# Fitting a minibinder to a PTS EIIA domain

A binder that covers a protein surface of mixed chemistry must shelter nonpolar groups from water without stranding the charges and hydrogen-bonding groups beside them. The PTS EIIA type-2 domain-containing protein from Xanthomonadaceae posed this problem, with a site in which leucine, isoleucine, alanine and glycine lay among acidic and basic residues. All structures and binding outcomes here were computational predictions, and none was measured in an experiment.

Target sequence: MPYTDLLVADRIVQVVAPGTRDQVLDVAARLLSGDSPDWTGPIAEGLRGREALGSTGIGRGVAIPHCRSGALGEPVAAFLRLATPVDFKAHDGQPVDLVFAMASPRDRTQEHLDTLSELAGRFADPDFRETVREARDIAALRKLLLSGARRRAPAS

Starting binder, 94 residues: MTVREIVMKAVEEIIEELGYELNEHEILLTRFAFFIMYMDLKRRVPEATLEDFKDLLQKVKPAVVSLFREGEFPKESDEVLKELLDEFIKKNFN

A model of the two together, with the target as the first chain:
């Protein structure tokens, strides 16, 4: 599944004053819960619980926080560009400014891992990371990240 | 085969050699490291083929297995993988 299918504009944000890693995960959980605020707490707990088992920072300033939730019927993703890099305790020692968060239903194990691996492959490209970092504003960032998404056919 | 398929297969072979399952994050970190190696190989040797990348990963896999068994993955992996890439390029393209 292309990762761009999981994103919508409302879940792509810039975070000016991100604070700590836990505060970043809390923002991510609010985005991932969407119109279902009762799910924000469980998703935040899932993201923090996963992070406690070992950093989701994968290197080069990128983190992919993720969790499984029984509340979800389909995978959802959010992207956060952090104006100030935050320590995710990544193995390469680089603080994180690019965060791609994902929550998936519990029964989607293979699909979940495949999507995370596609993200890892895309963010391995230094030109892509630089392009994402250099996007001039949120509108440019959203256009960049949504450019590969499948669109419904126009009404005719 | 695509680069993604090559990377995913190499990680599956590492898991099989280890004899135990890696968790999702360990798989993602390893795949990311191999994607990085591909990008670095192609930047330094634009003419390198997918077969060259497969050959590189065959040399890399025993080192990654060792790092996991010693509890040193991913902490020590970046330097080890960088050295293996350097050696591979020197031997095969210089």
């Amino acid at each position: 599944m292309p990762y761009t299918d999981l994103l919508v504009a409302d879940r792509i944000v810039q975070v000016v004053a991100p604070g700590t890693r836990d505060q970043v995960l809390d923002v991510a959980a609010r985005l991932l819960s969407g119109d279902s605020p009762d799910w924000t707490g469980p998703i935040a707990e899932g993201l923090r619980g996963r992070e406690a088992l070992g950093s989701t920072g994968i290197g080069r300033g990128v983190a992919i926080p993720h969790c499984r939730s029984g509340a979800l019927g389909e995978p959802v993703a959010a992207f956060l560009r952090l104006a100030t890099p935050v320590d995710f305790k990544a193995h390469d020692g680089q603080p994180v400014d690019l965060v791609f968060a994902m929550a998936s239903p519990r029964d989607r194990t293979q699909e979940h891992l495949d999507t995370l691996s596609e993200l890892a492959g895309r963010f391995a490209d230094p030109d892509f990371r630089e392009t994402v970092r250099e996007a001039r504003d949120i509108a440019a960032l959203r256009k960049l990240l949504l450019s590969g998404a499948r669109r419904r056919a126009p009404a005719s | 085969m695509t680069v993604r398929e090559i990377v995913m297969k190499a990680v599956e072979e590492i898991i099989e050699e280890l004899g135990y399952e890696l968790n999702e994050h360990e798989i993602l970190l390893t795949r990311f490291a191999f994607f990085i190696m591909y990008m670095d190989l192609k930047r330094r040797v634009p003419e390198a083929t997918l077969e060259d990348f497969k050959d590189l990963l065959q040399k890399v896999k025993p080192a990654v297995v060792s790092l996991f068994r010693e509890g040193e993955f991913p902490k020590e992996s970046d330097e080890v993988l960088k050295e293996l890439l350097d050696e591979f390029i020197k031997k095969n393209f210089n």

The binder initially met the target mainly through its second helix. Each mutant was made from, and compared with, the best binder so far, called the working design.

## R4K and M39F

The first mutant was a predicted upgrade to binding. In helix 1, Arg4 had only grazed the target's Asp114, whereas lysine formed a salt bridge with the target's Glu118. In helix 2, phenylalanine took over methionine's contacts with target residues Ala124, Asp125 and Pro126, and its flat ring may have covered them better. Either substitution could have been responsible, and both entered the working design.

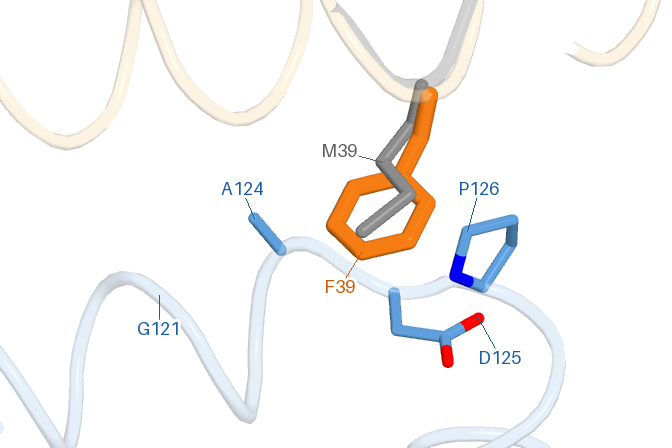
M39F near target residues Ala124, Asp125 and Pro126, with the old side chain gray, the new one orange and the target's residues blue. Each close-up shows one of several predicted models, with close polar atoms joined by dashes; some don't hold up in repeat predictions, and the text doesn't count them.

## F32Y and F39Y

The modelled interaction benefited from this pair. Each substitution added a hydroxyl to a ring in helix 2. Tyr32 still lay against the target's Ile58, Gly59, Arg60, Ala120 and Ala124, and now hydrogen-bonded to the backbone of Gly59. Tyr39 kept its predecessor's contacts. The new bond was a plausible, though not isolated, source of the gain, and both tyrosines were carried forward.

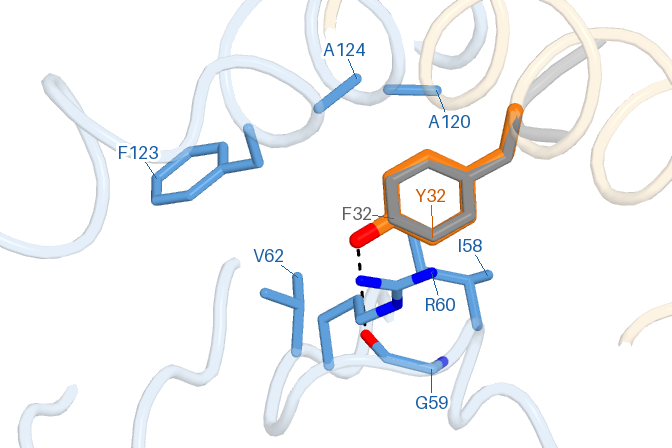
F32Y among target residues Ile58, Gly59, Arg60, Ala120 and Ala124.

## I27N, F35L and P74L

This mutant was predicted to bind far less readily. In helix 2, polar Asn27 gave up isoleucine's contact with the target's Leu113, and Leu35 only skimmed the target's Gly121 and Ala124, where phenylalanine had rested. In a binder loop, Leu74 scarcely reached proline's former partner, the target's His91, which also lost its hydrogen bond to the binder's Asp78. With losses at every changed position, none could be singled out, and the mutant was dropped.

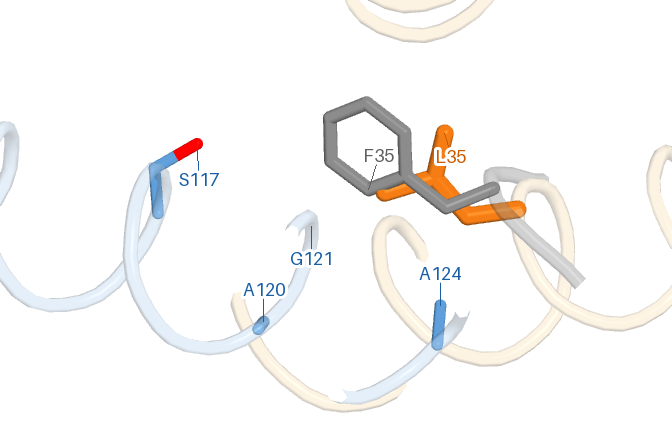
F35L beside target residues Ala120, Gly121 and Ala124.

## L29I and Y39H

With these helix 2 substitutions, the predicted verdict was essentially no change. Ile29 preserved leucine's contact with the target's Ile58 and also reached its His91. His39 covered the same target residues as tyrosine, suggesting that a smaller ring could serve. The working design stayed as it was.

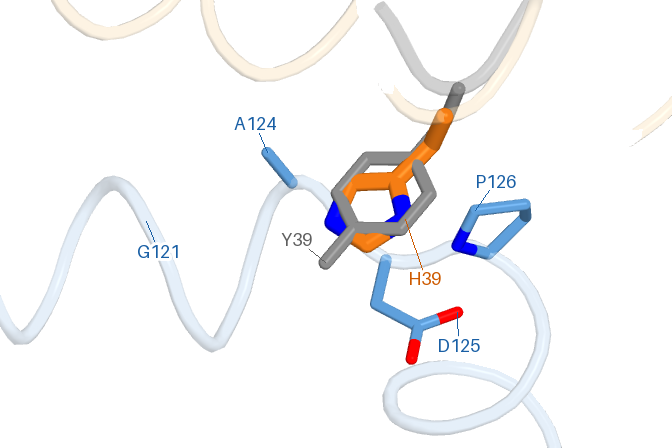
Y39H beside target residues Ala124, Asp125 and Pro126.

## E24D, F35V and P74V

These substitutions amounted to a large downgrade in predicted binding and were not kept. In helix 2, the shorter Asp24 lost glutamate's salt bridge to the target's Arg68. Val35 and Val74 retained their predecessors' partners, but the binder's Tyr32 lost its packing against the target's Gly59. A new salt bridge from the binder's Arg31 to the target's Asp114 evidently did not compensate.

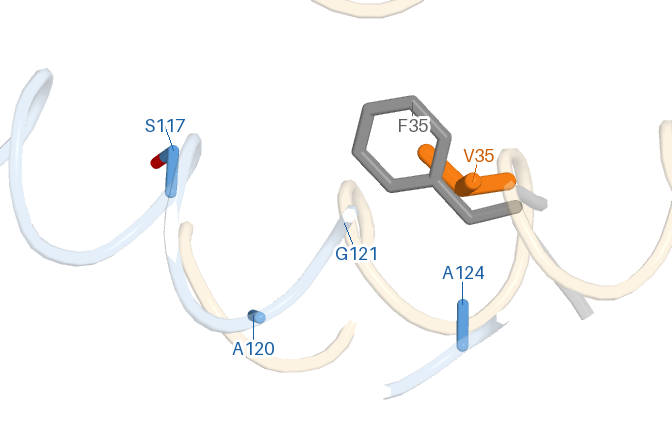
F35V beside target residues Ala120, Gly121 and Ala124.

## I36E and Y39V

The computed interaction suffered greatly in this mutant. Ile36, in helix 2, had touched the target's Arg60 and Ala124; glutamate exchanged that packing for a salt bridge to Arg60. Val39 reached only the target's Asp125. The binder's Tyr32 also lost its bond to the target's Gly59, and its Phe35 parted from Ala124. The charge pair was probably a poor trade for this nonpolar cover, and neither substitution was retained.

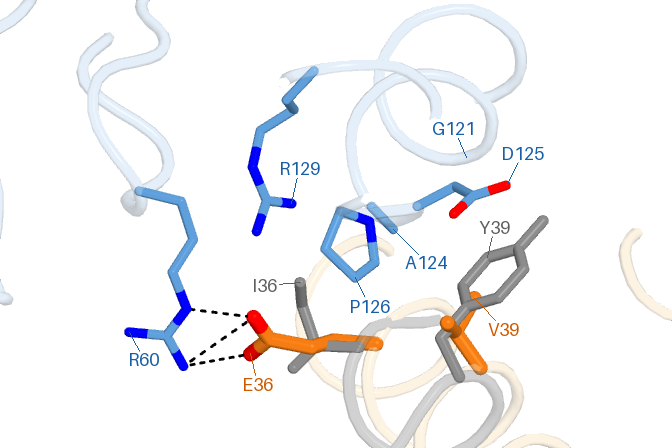
Y39V and I36E near target residues Arg60, Ala124, Asp125 and Pro126.

## M8S, L28Q and L29M

The binder was expected to engage the target far less readily with these substitutions. In helix 1, small Ser8 lost methionine's contact with the target's Ser117. In helix 2, polar Gln28 hardly met the target's Leu116, against which leucine had nestled. Met29 kept the target's Ile58 and added His91, so the losses at positions 8 and 28 seemed the likelier causes. The mutant was set aside.

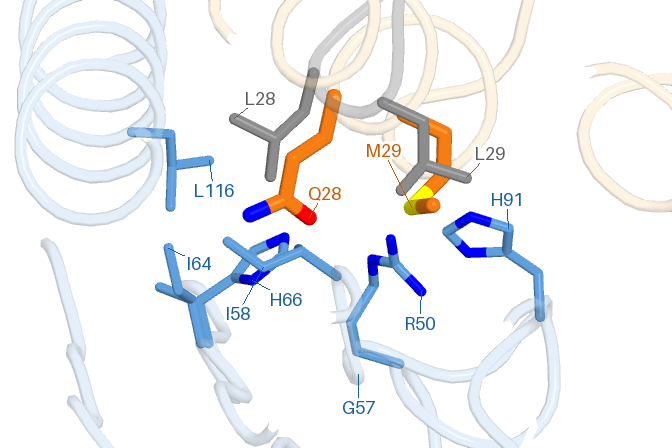
L28Q and L29M near target residues Ile58, His91 and Leu116.

## K4Q, E24K and R31L

For this combination, the predicted verdict was improvement. Lys4 no longer held a steady contact in the working design, while glutamine hydrogen-bonded to the backbone of the target's Asp114 and lay against Ser117. Reversing the charge at position 24 replaced the salt bridge to the target's Arg68 with one to Glu111, and the lysine also leaned on His66 and Leu116.

In helix 2, Leu31 surrendered arginine's hydrogen bond to the target's Ser117 but fitted against Leu113, Leu116 and Ser117, plausibly a better match for that largely nonpolar patch. The binder's Leu28 and Tyr32 also reached the target's Ile64 and Phe123, respectively. The credit could not be divided, and all three substitutions joined the working design.

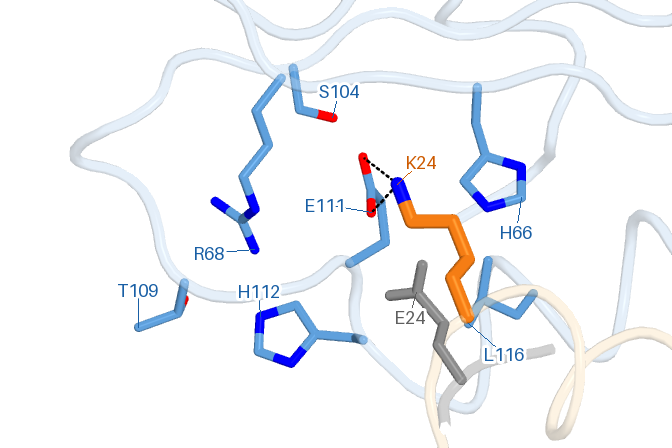
E24K among target residues His66, Arg68, Glu111 and Leu116.

## L29F and F35W

Enlarging these helix 2 residues was about neutral for predicted binding. Phe29 kept the target's Ile58 and added His91. Trp35 stayed on the target's Ala120 and Gly121 and hydrogen-bonded to Ser117, but left Ala124. Gains and losses may have cancelled, and the working design was unchanged.

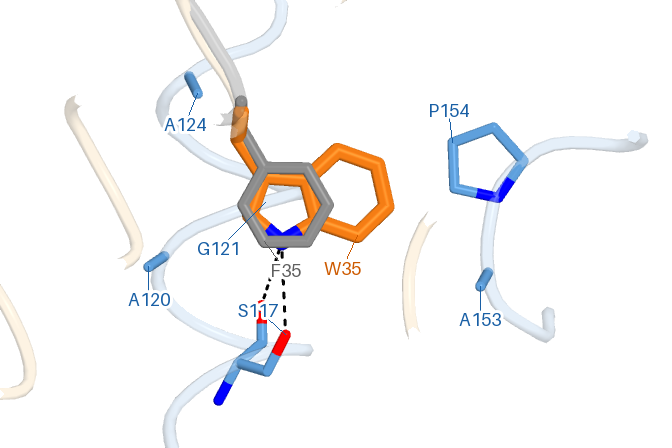
F35W beside target residues Ser117, Ala120, Gly121 and Ala124.

## K24E, Y39Q and D78E

The predicted interaction suffered in this mutant, which was not adopted. Glu24 regained the target's Arg68 and met His112 and Leu113, but gave up lysine's partners. Gln39 kept tyrosine's contacts without offering a ring. In helix 4, Glu78 traded aspartate's hydrogen bond to the target's His91 for a salt bridge to Arg60, bringing its charge near the target's Asp92, where repulsion may have contributed.

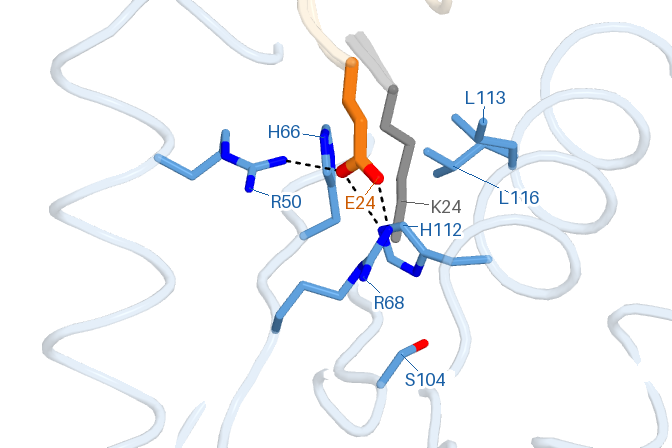
K24E among target residues His66, Arg68, His112, Leu113 and Leu116.

## L28F and I36F

With these added rings, the binder was predicted to bind much less readily. Phe28 left the target's Leu116 and spread over Thr56, Ile58, Ile64 and His66, while Phe36 added Ile58 to its partners. The binder shifted on the target, its Lys24 and His25 losing earlier contacts. The extra bulk probably did not fit the original seating, and the mutant was discarded.

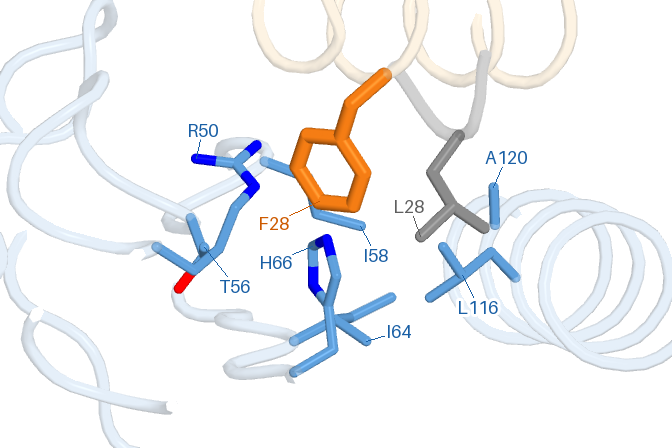
L28F among target residues Thr56, Ile58, Ile64, His66 and Leu116.

## Q4F, L28K and D40H

The computed verdict here was severe impairment. No reliable binding arrangement emerged, so new contacts could not be assigned. Phenylalanine lacked the amide with which Gln4 had bonded to the target's Asp114, and Lys28 put a charge where leucine had met the target's Ile64 and Leu116. Asp40, in helix 2, had merely brushed the target's Arg60. The cost of burying a charge was one plausible cause, and nothing was carried forward.

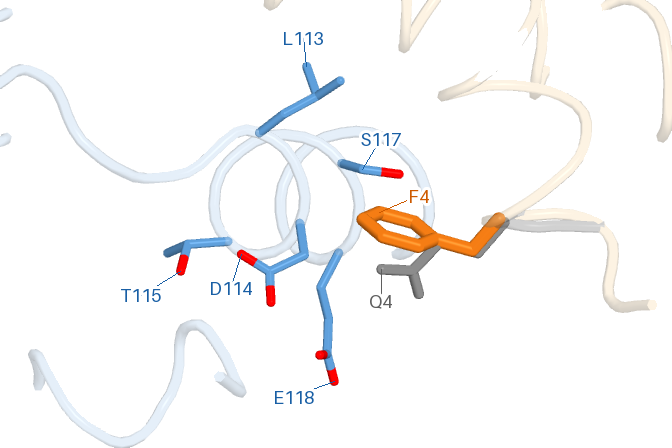
Q4F, laid onto the working design's pose, near target residues Asp114 and Ser117.

## M8E and L31W

This pair was a predicted downgrade and was not kept. Met8 had by now been lying against the target's Leu113, Asp114 and Ser117. Glutamate hydrogen-bonded to Ser117 but set its negative charge near Asp114. Trp31 retained leucine's partners, although the binder's Gln4 and Lys24 each lost some packing. Repulsion, crowding or both could have been at work.

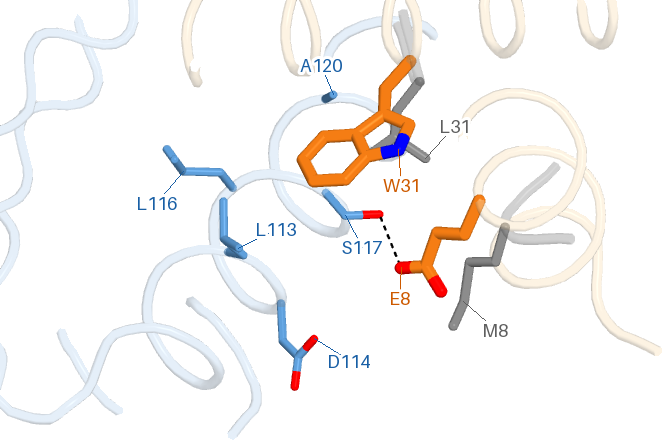
L31W and M8E near target residues Leu113, Asp114, Leu116 and Ser117.

## K24P and L31M

The modelled interaction weakened with these substitutions. Pro24 made no lasting contact, forfeiting lysine's packing and its salt bridge to the target's Glu111. Met31 touched only the target's Ser117, leaving Leu113 and Leu116. Either loss could have explained the result, and the working design stood.

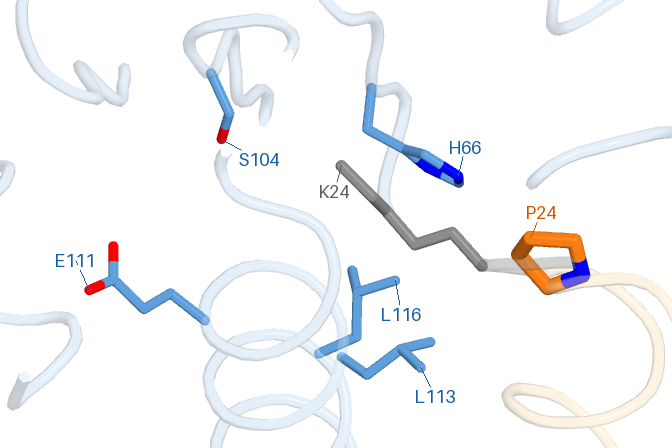
K24P near target residues His66, Glu111 and Leu116.

## I27F and Y39W

This mutant was expected to bind far less readily and was dropped. Position 27, by now marginal to the interface, only grazed the target's Leu113 as phenylalanine, and Trp39 kept tyrosine's partners. The binder's Gln4, Met8 and Lys24 lost some packing, but the contacts at the substituted positions did not explain so large a decline.

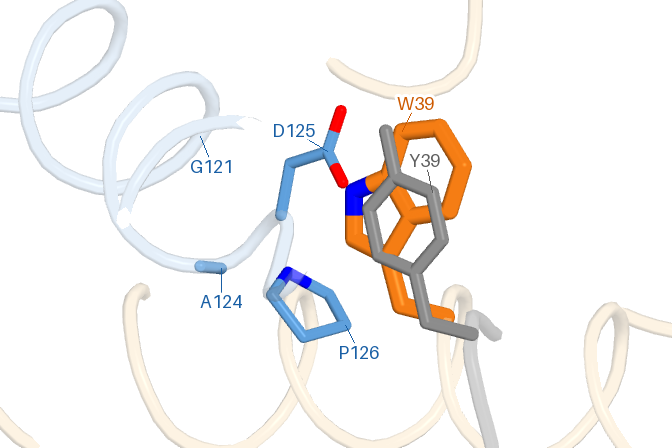
Y39W beside target residues Ala124, Asp125 and Pro126.

## Q4W and Y32E

The predicted verdict for this pair was severe impairment, with no dependable model of the complex. Tryptophan replaced the small, hydrogen-bonding Gln4 with a bulky ring. Glutamate removed the Tyr32 ring that had spanned the target's Ile58 loop and Ala120 helix, placing a charge in largely nonpolar surroundings. Either could have disrupted binding, and neither was retained.

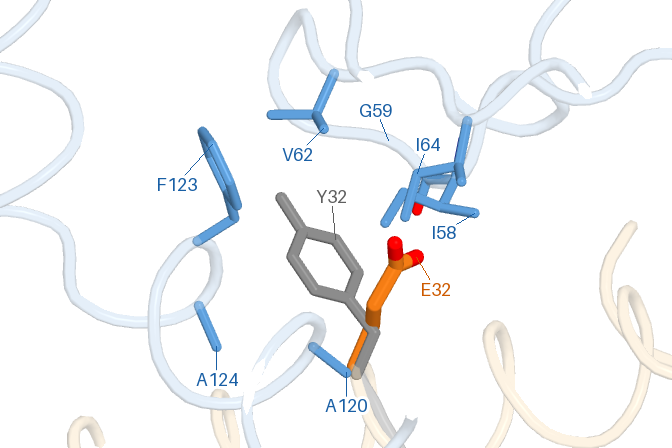
Y32E, laid onto the working design's pose, among target residues Ile58, Gly59, Ala120, Phe123 and Ala124.

## The final design

The best design overall was the one reached with K4Q, E24K and R31L. It differed from the start by R4Q, E24K, R31L, F32Y and M39Y, and was predicted to bind far better, through a confidently modelled interface.

Final sequence: MTVQEIVMKAVEEIIEELGYELNKHEILLTLYAFFIMYYDLKRRVPEATLEDFKDLLQKVKPAVVSLFREGEFPKESDEVLKELLDEFIKKNFN

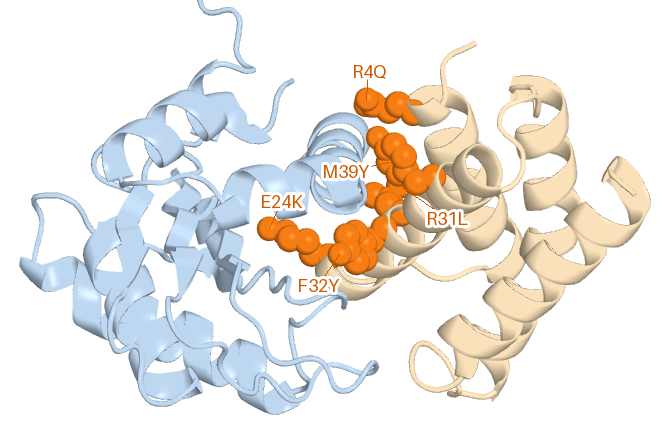
The whole final complex, with the target pale blue, the binder pale orange and the side chains that differ from the start as orange spheres.

## What the target wants from a binder

Because substitutions always came in groups, preferences at single positions remained inferences. The predictions favored a nonpolar face on binder helix 2, with Leu28 and Leu31 around the target's Leu116, Ile36 against its Arg60 and Ala124, and aromatic rings at positions 32, 35 and 39. Tyrosine suited position 32, where it combined packing with a bond to the target's Gly59 backbone. Position 29 appeared tolerant of different hydrophobic residues, position 35 of tryptophan and position 39 of histidine.

Around this core, the favored binder used Met8 against the target's Leu113, Gln4 to bond to the Asp114 backbone, Lys24 to pair with Glu111, and Pro74 and Asp78 to meet His91.

The predictions disfavored mutants with polar, charged or bulkier residues at binder positions 28 and 36, a charge at 32, smaller aliphatic residues at 35, valine or tryptophan at 39, large rings at 4, or acids near the target's Asp114 and Asp92. They favored polar contacts added to intact nonpolar packing over those gained at its expense.